# Tuning a nanobody against macrocin O-methyltransferase

The target is bacterial macrocin O-methyltransferase: MGGAQRGGRCGTLAVGITMRHPFRAVLRRINARRIAYKYRAYTMVPKRALIDNLLLAGRVSQLPGCVVECGVWRGGMTAGIAEILGPDRHYYLFDSFEGLPPAQEIDGAEAIRWQREGTSPHYHDNCAAEIAFARKAMAMSPATRVTFKQGWFQDTLAGFVPAERIAILRLDADWYESTIQCLEALYQYIAVGGLILIDDYYTWEGCAKAVHDFLSSHKLPDRIRHSASGVCYIFRSV

The starting nanobody, numbered sequentially along its chain, is: QVQLQESGGGLVQAGGSLRLSCAASGNIISTSLMGWYRQAPGKEREFVAAIFSTGSTNYADSVKGRFTISRDNAKNTVYLQMNSLKPEDTAVYYCASILHGYWGQGTQVTVSS

Co-folded model of the target and the binder:
Amino acid sequence: MGGAQRGGRCGTLAVGITMRHPFRAVLRRINARRIAYKYRAYTMVPKRALIDNLLLAGRVSQLPGCVVECGVWRGGMTAGIAEILGPDRHYYLFDSFEGLPPAQEIDGAEAIRWQREGTSPHYHDNCAAEIAFARKAMAMSPATRVTFKQGWFQDTLAGFVPAERIAILRLDADWYESTIQCLEALYQYIAVGGLILIDDYYTWEGCAKAVHDFLSSHKLPDRIRHSASGVCYIFRSV
Amino acid sequence: QVQLQESGGGLVQAGGSLRLSCAASGNIISTSLMGWYRQAPGKEREFVAAIFSTGSTNYADSVKGRFTISRDNAKNTVYLQMNSLKPEDTAVYYCASILHGYWGQGTQVTVSS
Repeated sequence: MGGAQRGGRCGTLAVGITMRHPFRAVLRRINARRIAYKYRAYTMVPKRALIDNLLLAGRVSQLPGCVVECGVWRGGMTAGIAEILGPDRHYYLFDSFEGLPPAQEIDGAEAIRWQREGTSPHYHDNCAAEIAFARKAMAMSPATRVTFKQGWFQDTLAGFVPAERIAILRLDADWYESTIQCLEALYQYIAVGGLILIDDYYTWEGCAKAVHDFLSSHKLPDRIRHSASGVCYIFRSV
Repeated sequence: QVQLQESGGGLVQAGGSLRLSCAASGNIISTSLMGWYRQAPGKEREFVAAIFSTGSTNYADSVKGRFTISRDNAKNTVYLQMNSLKPEDTAVYYCASILHGYWGQGTQVTVSS
């Protein structure tokens, strides 16, 4: 965080100089903690990562566009982003609401073992969720324009065209195939400067490989970054 | 810029078949979501079929069971096999690379009663 400059308003020297301040960062973090608590029953994203997702979402608050999340479970992440970005955006929630498709060899032995062994404390019924929870989470949020796209990505994304550019694309689809299908269908609609949040980059090797293959195959100059809690993200650069 | 070139359109009687081809000038077919769209006179362009890099496909309800999208990565070409054609299938058919926003020039398909 840096020093002081003249932002734009004027007049109040001791109190009113507009600049990037540690106080605004603290206030944003307090608000993100409040939001994380509000939606804690509607997301499996750990508290620290959830807060980082919300802080990152705030960095595109001035960029017009819709929000698309692929893999939403009970909708808490999308609802949390709506708390940050407000009611004047369209929120699209894509999920089968029937759990994850079968992990494949490209996803790695750990992914296959996880899915086969339904005894892990992180299993959560193969990430299945009733859509009613996501409807409730979004109803608790400020969002007023919400579209649910229930079904598998090959069925819901292939002909999908959002009404406006995407300001935030959040990928939480775990596997290689799901992740690369989402990128192939949606990347062109992301506004320049738009944010891509990638939940599973450090969790599942299939997700990471899909991101790498996509960027490399299409010669995209976007840089992969991560937050202090390990949230992977990209700002679309061109 | 990669160019997409459609071919294989024409006049066919109802119940007949056509195979459309879409050749790409650059190597994008194997790595991109490729689609077929169509536009009838006086109507908006509509989705027909798509194939992901993974091989998964999807079809508009109006063509499901009659049309098949496929690709040949070695020839850098996408195909649309159209069977059991109906007069309402009459349109200009466009090949597209969704990721890149590339569109072909279109090929006319006319299905007579």

All structures here, and the effects inferred for each substitution, are computed rather than measured.

## Design 1: L99V

L99V shortens Leu99 in the binder's CDR3 loop, which rests against the target's Tyr187, Phe214 and His218. Against the target, the L99V form is predicted to perform better than the starting nanobody, and it becomes the current lead.

Val99 trades Tyr187 for the target's Glu184. Elsewhere, the binder's Leu33 backbone gains a hydrogen bond to Glu184, and its His100 gains one to His218. A shorter side chain may let the loop settle closer.

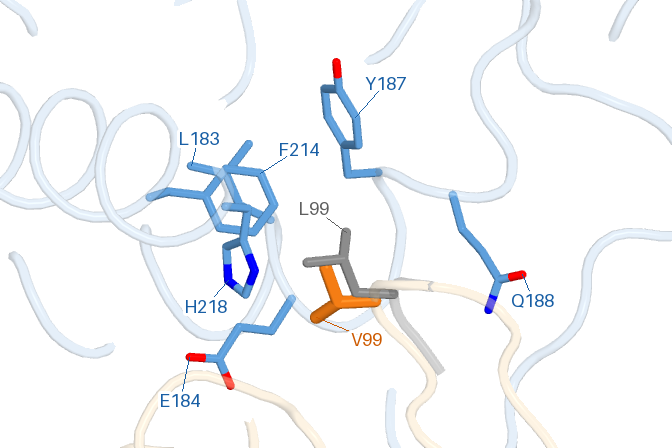
L99V near target Glu184, Tyr187, Phe214 and His218, with the old side chain gray, the new one orange and target residues blue. These views use one predicted model apiece and draw its polar contacts as dashes; the text counts only contacts that most of the models share.

## Design 2: V99T

V99T swaps a methyl for a hydroxyl on Val99, which touches the target's Glu184, Phe214 and His218. With V99T, the binder's predicted hold tightens, making this the current lead.

Thr99 still contacts Glu184 and Phe214 and now hydrogen-bonds to the Glu184 backbone. Threonine is roughly valine's shape, so the added bond probably explains the gain, even though the His218 contact and the binder's Leu33 backbone bond disappear.

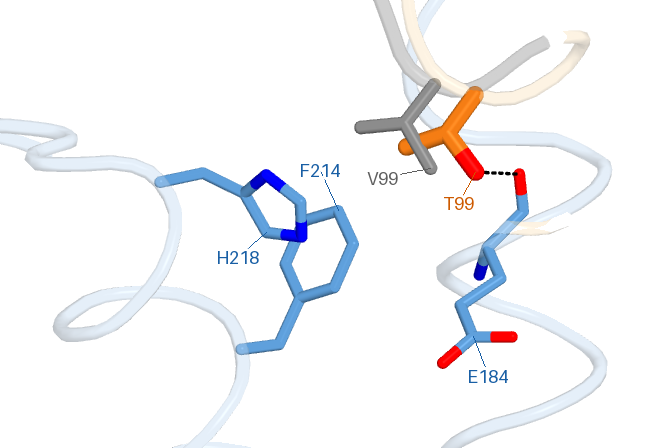
V99T beside target Glu184, Phe214 and His218.

## Design 3: S56A

S56A removes the hydroxyl from CDR2's Ser56, which hydrogen-bonds to the target's Gln154, Glu177 and Gln181. It yields a binder expected to grip about as firmly as the current lead, so Ser56 stays.

Ala56 merely touches Gln154. The lost bonds may be worth little because water can satisfy the same polar groups.

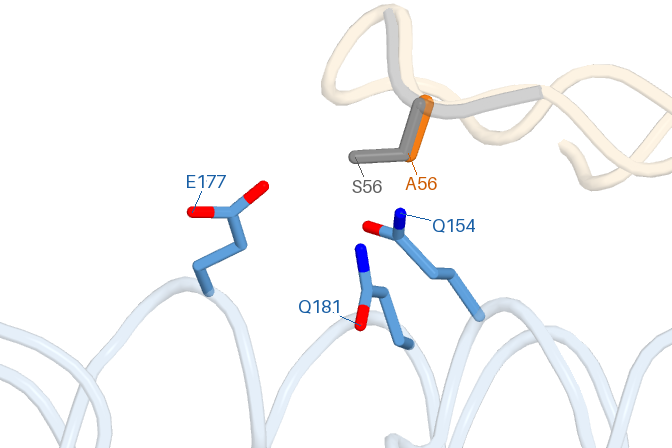
S56A with target Gln154, Glu177 and Gln181.

## Design 4: S53Y

S53Y puts an aromatic ring at CDR2's Ser53, which bonds to the target's Glu184 through both backbone and side chain. Checked in silico, it looks like a major downgrade from the current lead.

Tyr53 lies against the target's Ile180 and Glu184 but keeps only the backbone bond. The binder's Thr54 and Ser56 lose their bonds to target Gln181, and new bonds elsewhere do not compensate. The ring's bulk likely displaces the loop.

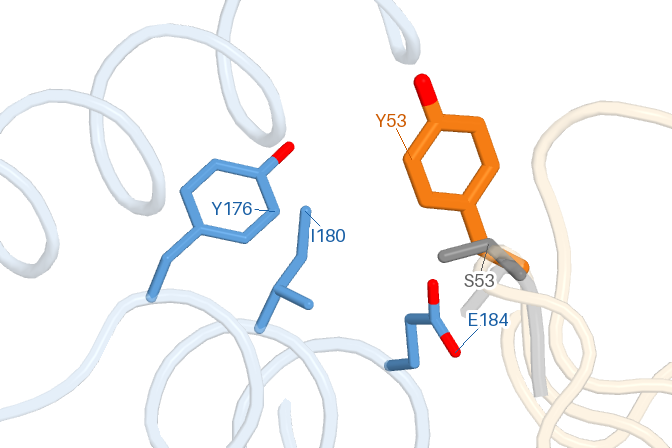
S53Y near target Tyr176, Ile180 and Glu184.

## Design 5: N58K

N58K brings a positive charge to CDR2's Asn58, which hydrogen-bonds to the target's Asp155 and touches Ala158. In short, predicted binding moves neither up nor down, and the current lead stands.

Lys58 contacts both residues and bonds to the Asp155 backbone. No salt bridge appears, which may be why the charge brings no benefit.

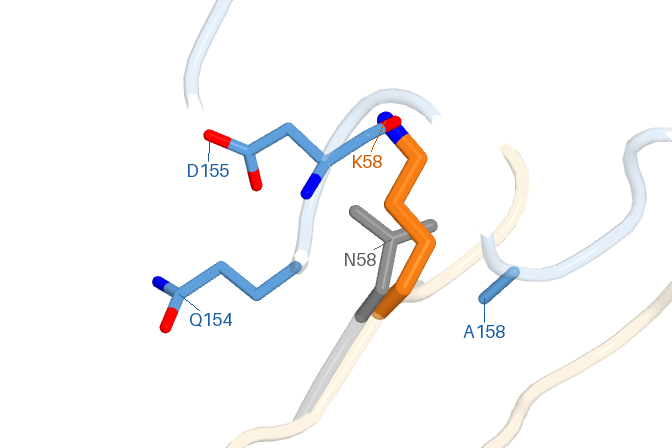
N58K alongside target Gln154, Asp155 and Ala158.

## Design 6: F52T

F52T replaces CDR2's Phe52, nestled among the target's Gln154, Ala158 and Gln181, with a small polar residue. This form is predicted to perform far worse than the current lead.

The binder cannot be placed reliably, so its new contacts are unknown. The ring plausibly serves as an anchor between target helices.

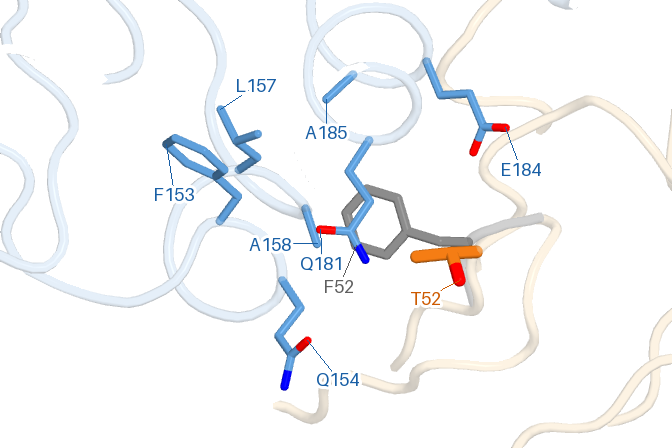
F52T laid onto the current lead's pose, near target Gln154, Ala158 and Gln181.

## Design 7: T31S

T31S trims a methyl from CDR1's Thr31, which touches the target's Ser217 and bonds through its backbone to His218. With T31S, the modelled hold is essentially unchanged, and the current lead keeps Thr31.

Ser31 loses the Ser217 contact but retains the backbone bond, suggesting that the methyl contributes little.

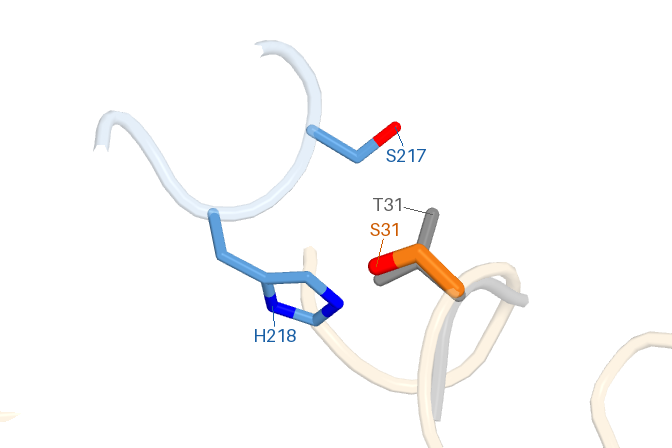
T31S next to target Ser217 and His218.

## Design 8: L33K

L33K places a charge at CDR1's Leu33, which leans on the target's Glu184 and Ala185. The resulting binder is predicted to grip far less firmly than the current lead.

Lys33 keeps those contacts and adds hydrogen bonds to the backbone of target Leu157 and Ala158. Extra contacts can mislead: stripping water from a charged amine probably costs more than these bonds repay.

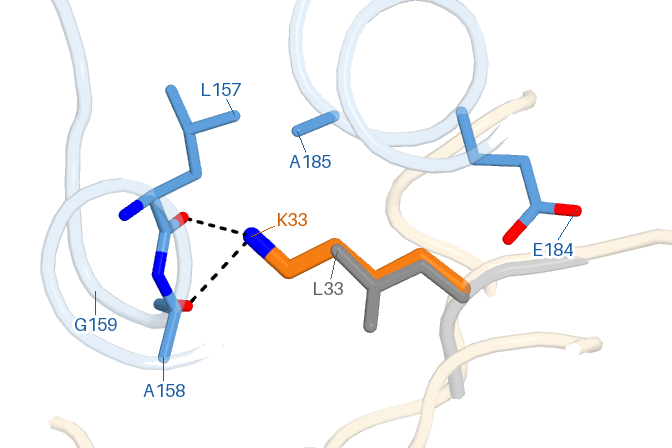
L33K among target Leu157, Ala158, Glu184 and Ala185.

## Design 9: L33F

L33F exchanges the same leucine, against target Glu184 and Ala185, for a larger hydrophobic residue. In silico, this looks like a downgrade from the current lead.

Phe33 additionally reaches the target's Ala158, while the binder's Phe52 loses contact with it. The two rings may compete for space.

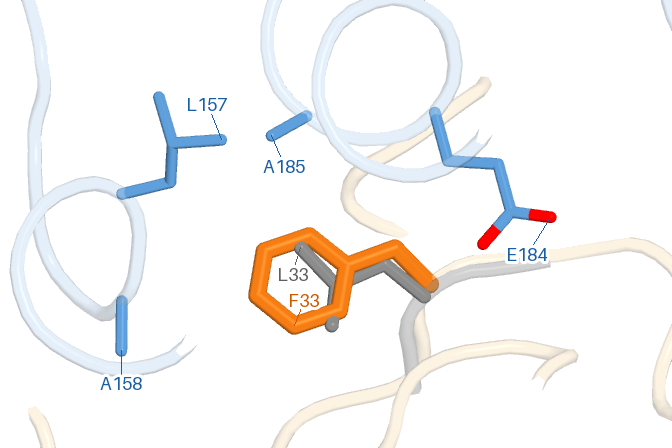
L33F with target Leu157, Ala158, Glu184 and Ala185.

## Design 10: F52L

F52L replaces the CDR2 ring that meets target Gln154, Ala158 and Gln181 with a branched hydrophobic chain. The direction of predicted binding, relative to the current lead, is sharply downward.

Again, no trustworthy arrangement of the complex emerges. Since leucine and threonine both fare badly, the site seems to need the ring's size or flatness, beyond hydrophobicity alone.

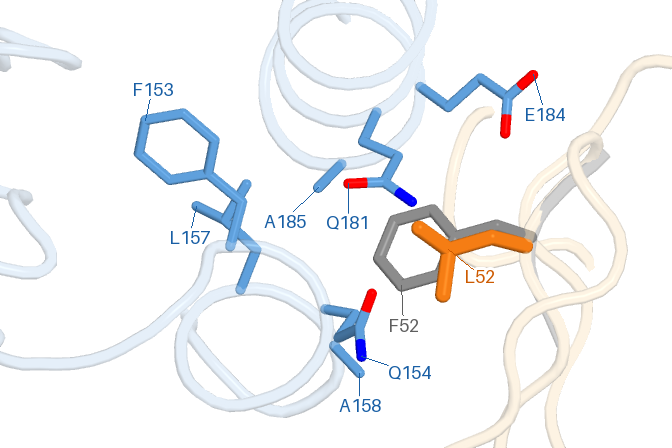
F52L laid onto the current lead's pose, near target Gln154, Ala158 and Gln181.

## Design 11: I98Y

I98Y enlarges CDR3's Ile98, whose backbone hydrogen-bonds to the target's Gln188. Against the target, the I98Y form is computed to perform worse than the current lead.

Tyr98 keeps that bond and reaches target Gly159, but the binder's Phe52 loses its contact with Ala158. As with L33F, added bulk may unsettle that ring.

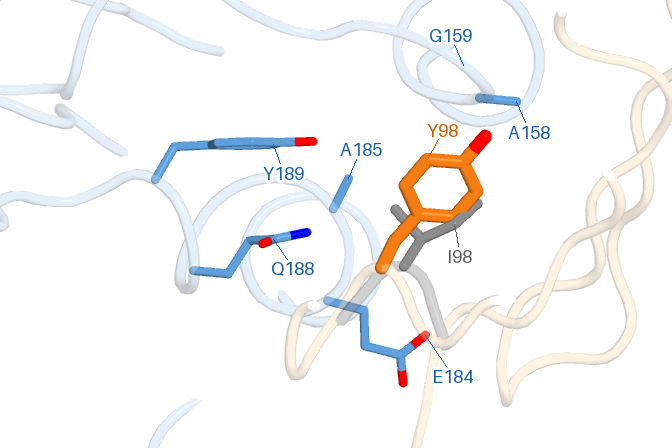
I98Y near target Ala158, Gly159 and Gln188.

## Design 12: T99I

T99I makes CDR3's Thr99 larger and nonpolar, where it touches target Glu184 and Phe214 and bonds to the Glu184 backbone. With T99I, the predicted hold loosens greatly compared with the current lead.

Ile99 loses the bond and contacts the target's Tyr187, Phe214 and His218, just as the original leucine does. Both longer side chains miss Glu184, suggesting that compactness matters alongside the hydroxyl.

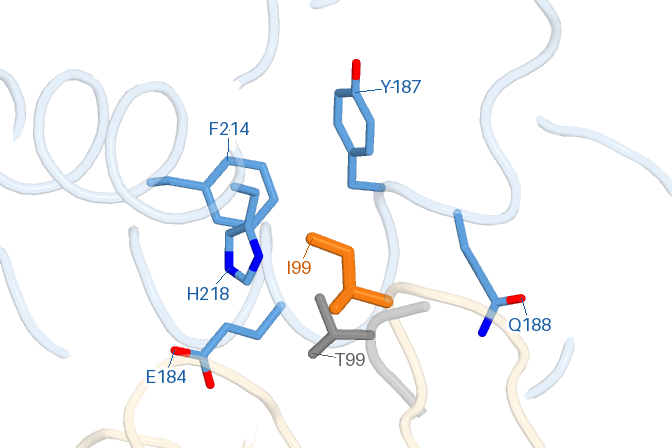
T99I beside target Glu184, Tyr187, Phe214 and His218.

## Design 13: T54D

T54D introduces a negative charge at CDR2's Thr54, which touches the target's Glu177 and hydrogen-bonds to Gln181. It yields a binder expected to grip much less firmly than the current lead.

The modelled complex is too uncertain to reveal contacts. Repulsion between the new aspartate and Glu177 is a reasonable guess.

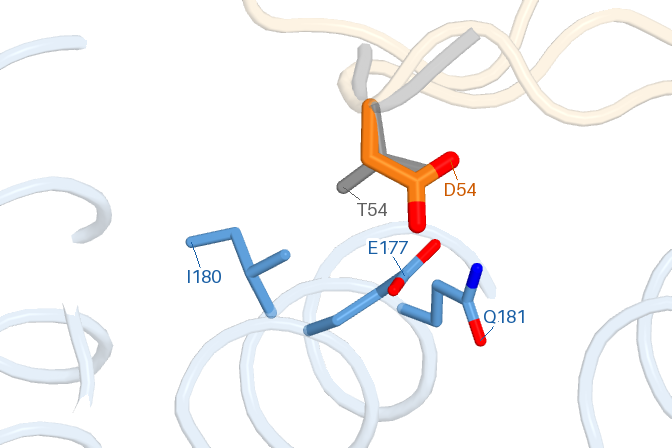
T54D laid onto the current lead's pose, near target Glu177, Ile180 and Gln181.

## Design 14: S53K

S53K puts a long, positive side chain at CDR2's Ser53, the hydrogen-bond partner of target Glu184. Checked computationally, it looks like a steep step down from the current lead.

Despite its opposite charge, Lys53 keeps only its backbone bond to Glu184. The binder's Thr54 and Ser56 again lose their bonds to target Gln181. As with tyrosine, the site appears to lack room.

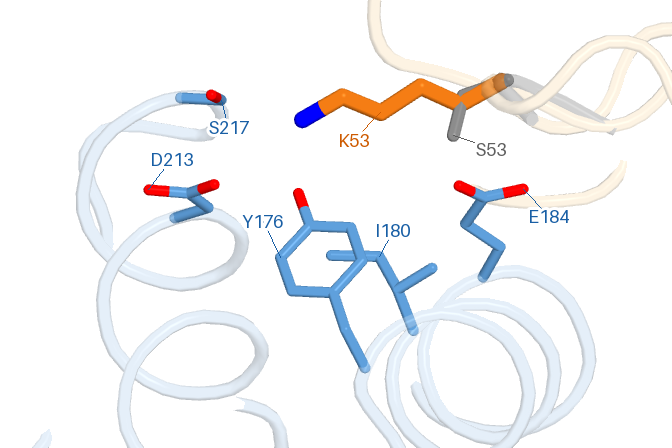
S53K near target Tyr176, Ile180 and Glu184.

## The final design

The best design overall is Design 2, predicted to bind far better than the start. It carries forward L99V and then V99T, for a net change of L99T.

Its sequence is: QVQLQESGGGLVQAGGSLRLSCAASGNIISTSLMGWYRQAPGKEREFVAAIFSTGSTNYADSVKGRFTISRDNAKNTVYLQMNSLKPEDTAVYYCASITHGYWGQGTQVTVSS

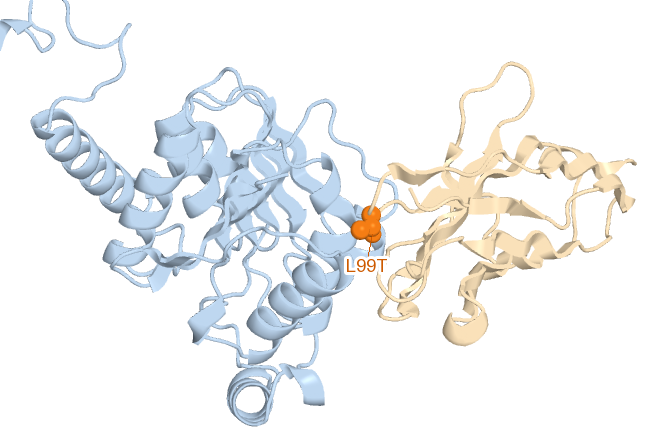
The final complex, with the target pale blue, the binder pale orange and the L99T side chain as orange spheres.

## What this target wants

The predictions favor a compact residue at binder position 99, ideally threonine, which fits against target Phe214 while bonding to the Glu184 backbone. In CDR2, they favor phenylalanine at 52 against target Ala158, a small hydrogen-bonding serine at 53 facing Glu184, and a neutral threonine at 54 beside Glu177 and Gln181. Position 33 does best with a medium hydrophobic residue, leucine. Positions 31, 56 and 58 each tolerate the one substitution tried.

The changes to avoid in the binder, by these predictions, are removing the Phe52 ring, adding bulk at 33, 53, 98 or 99, and placing lysine at 33 or aspartate at 54.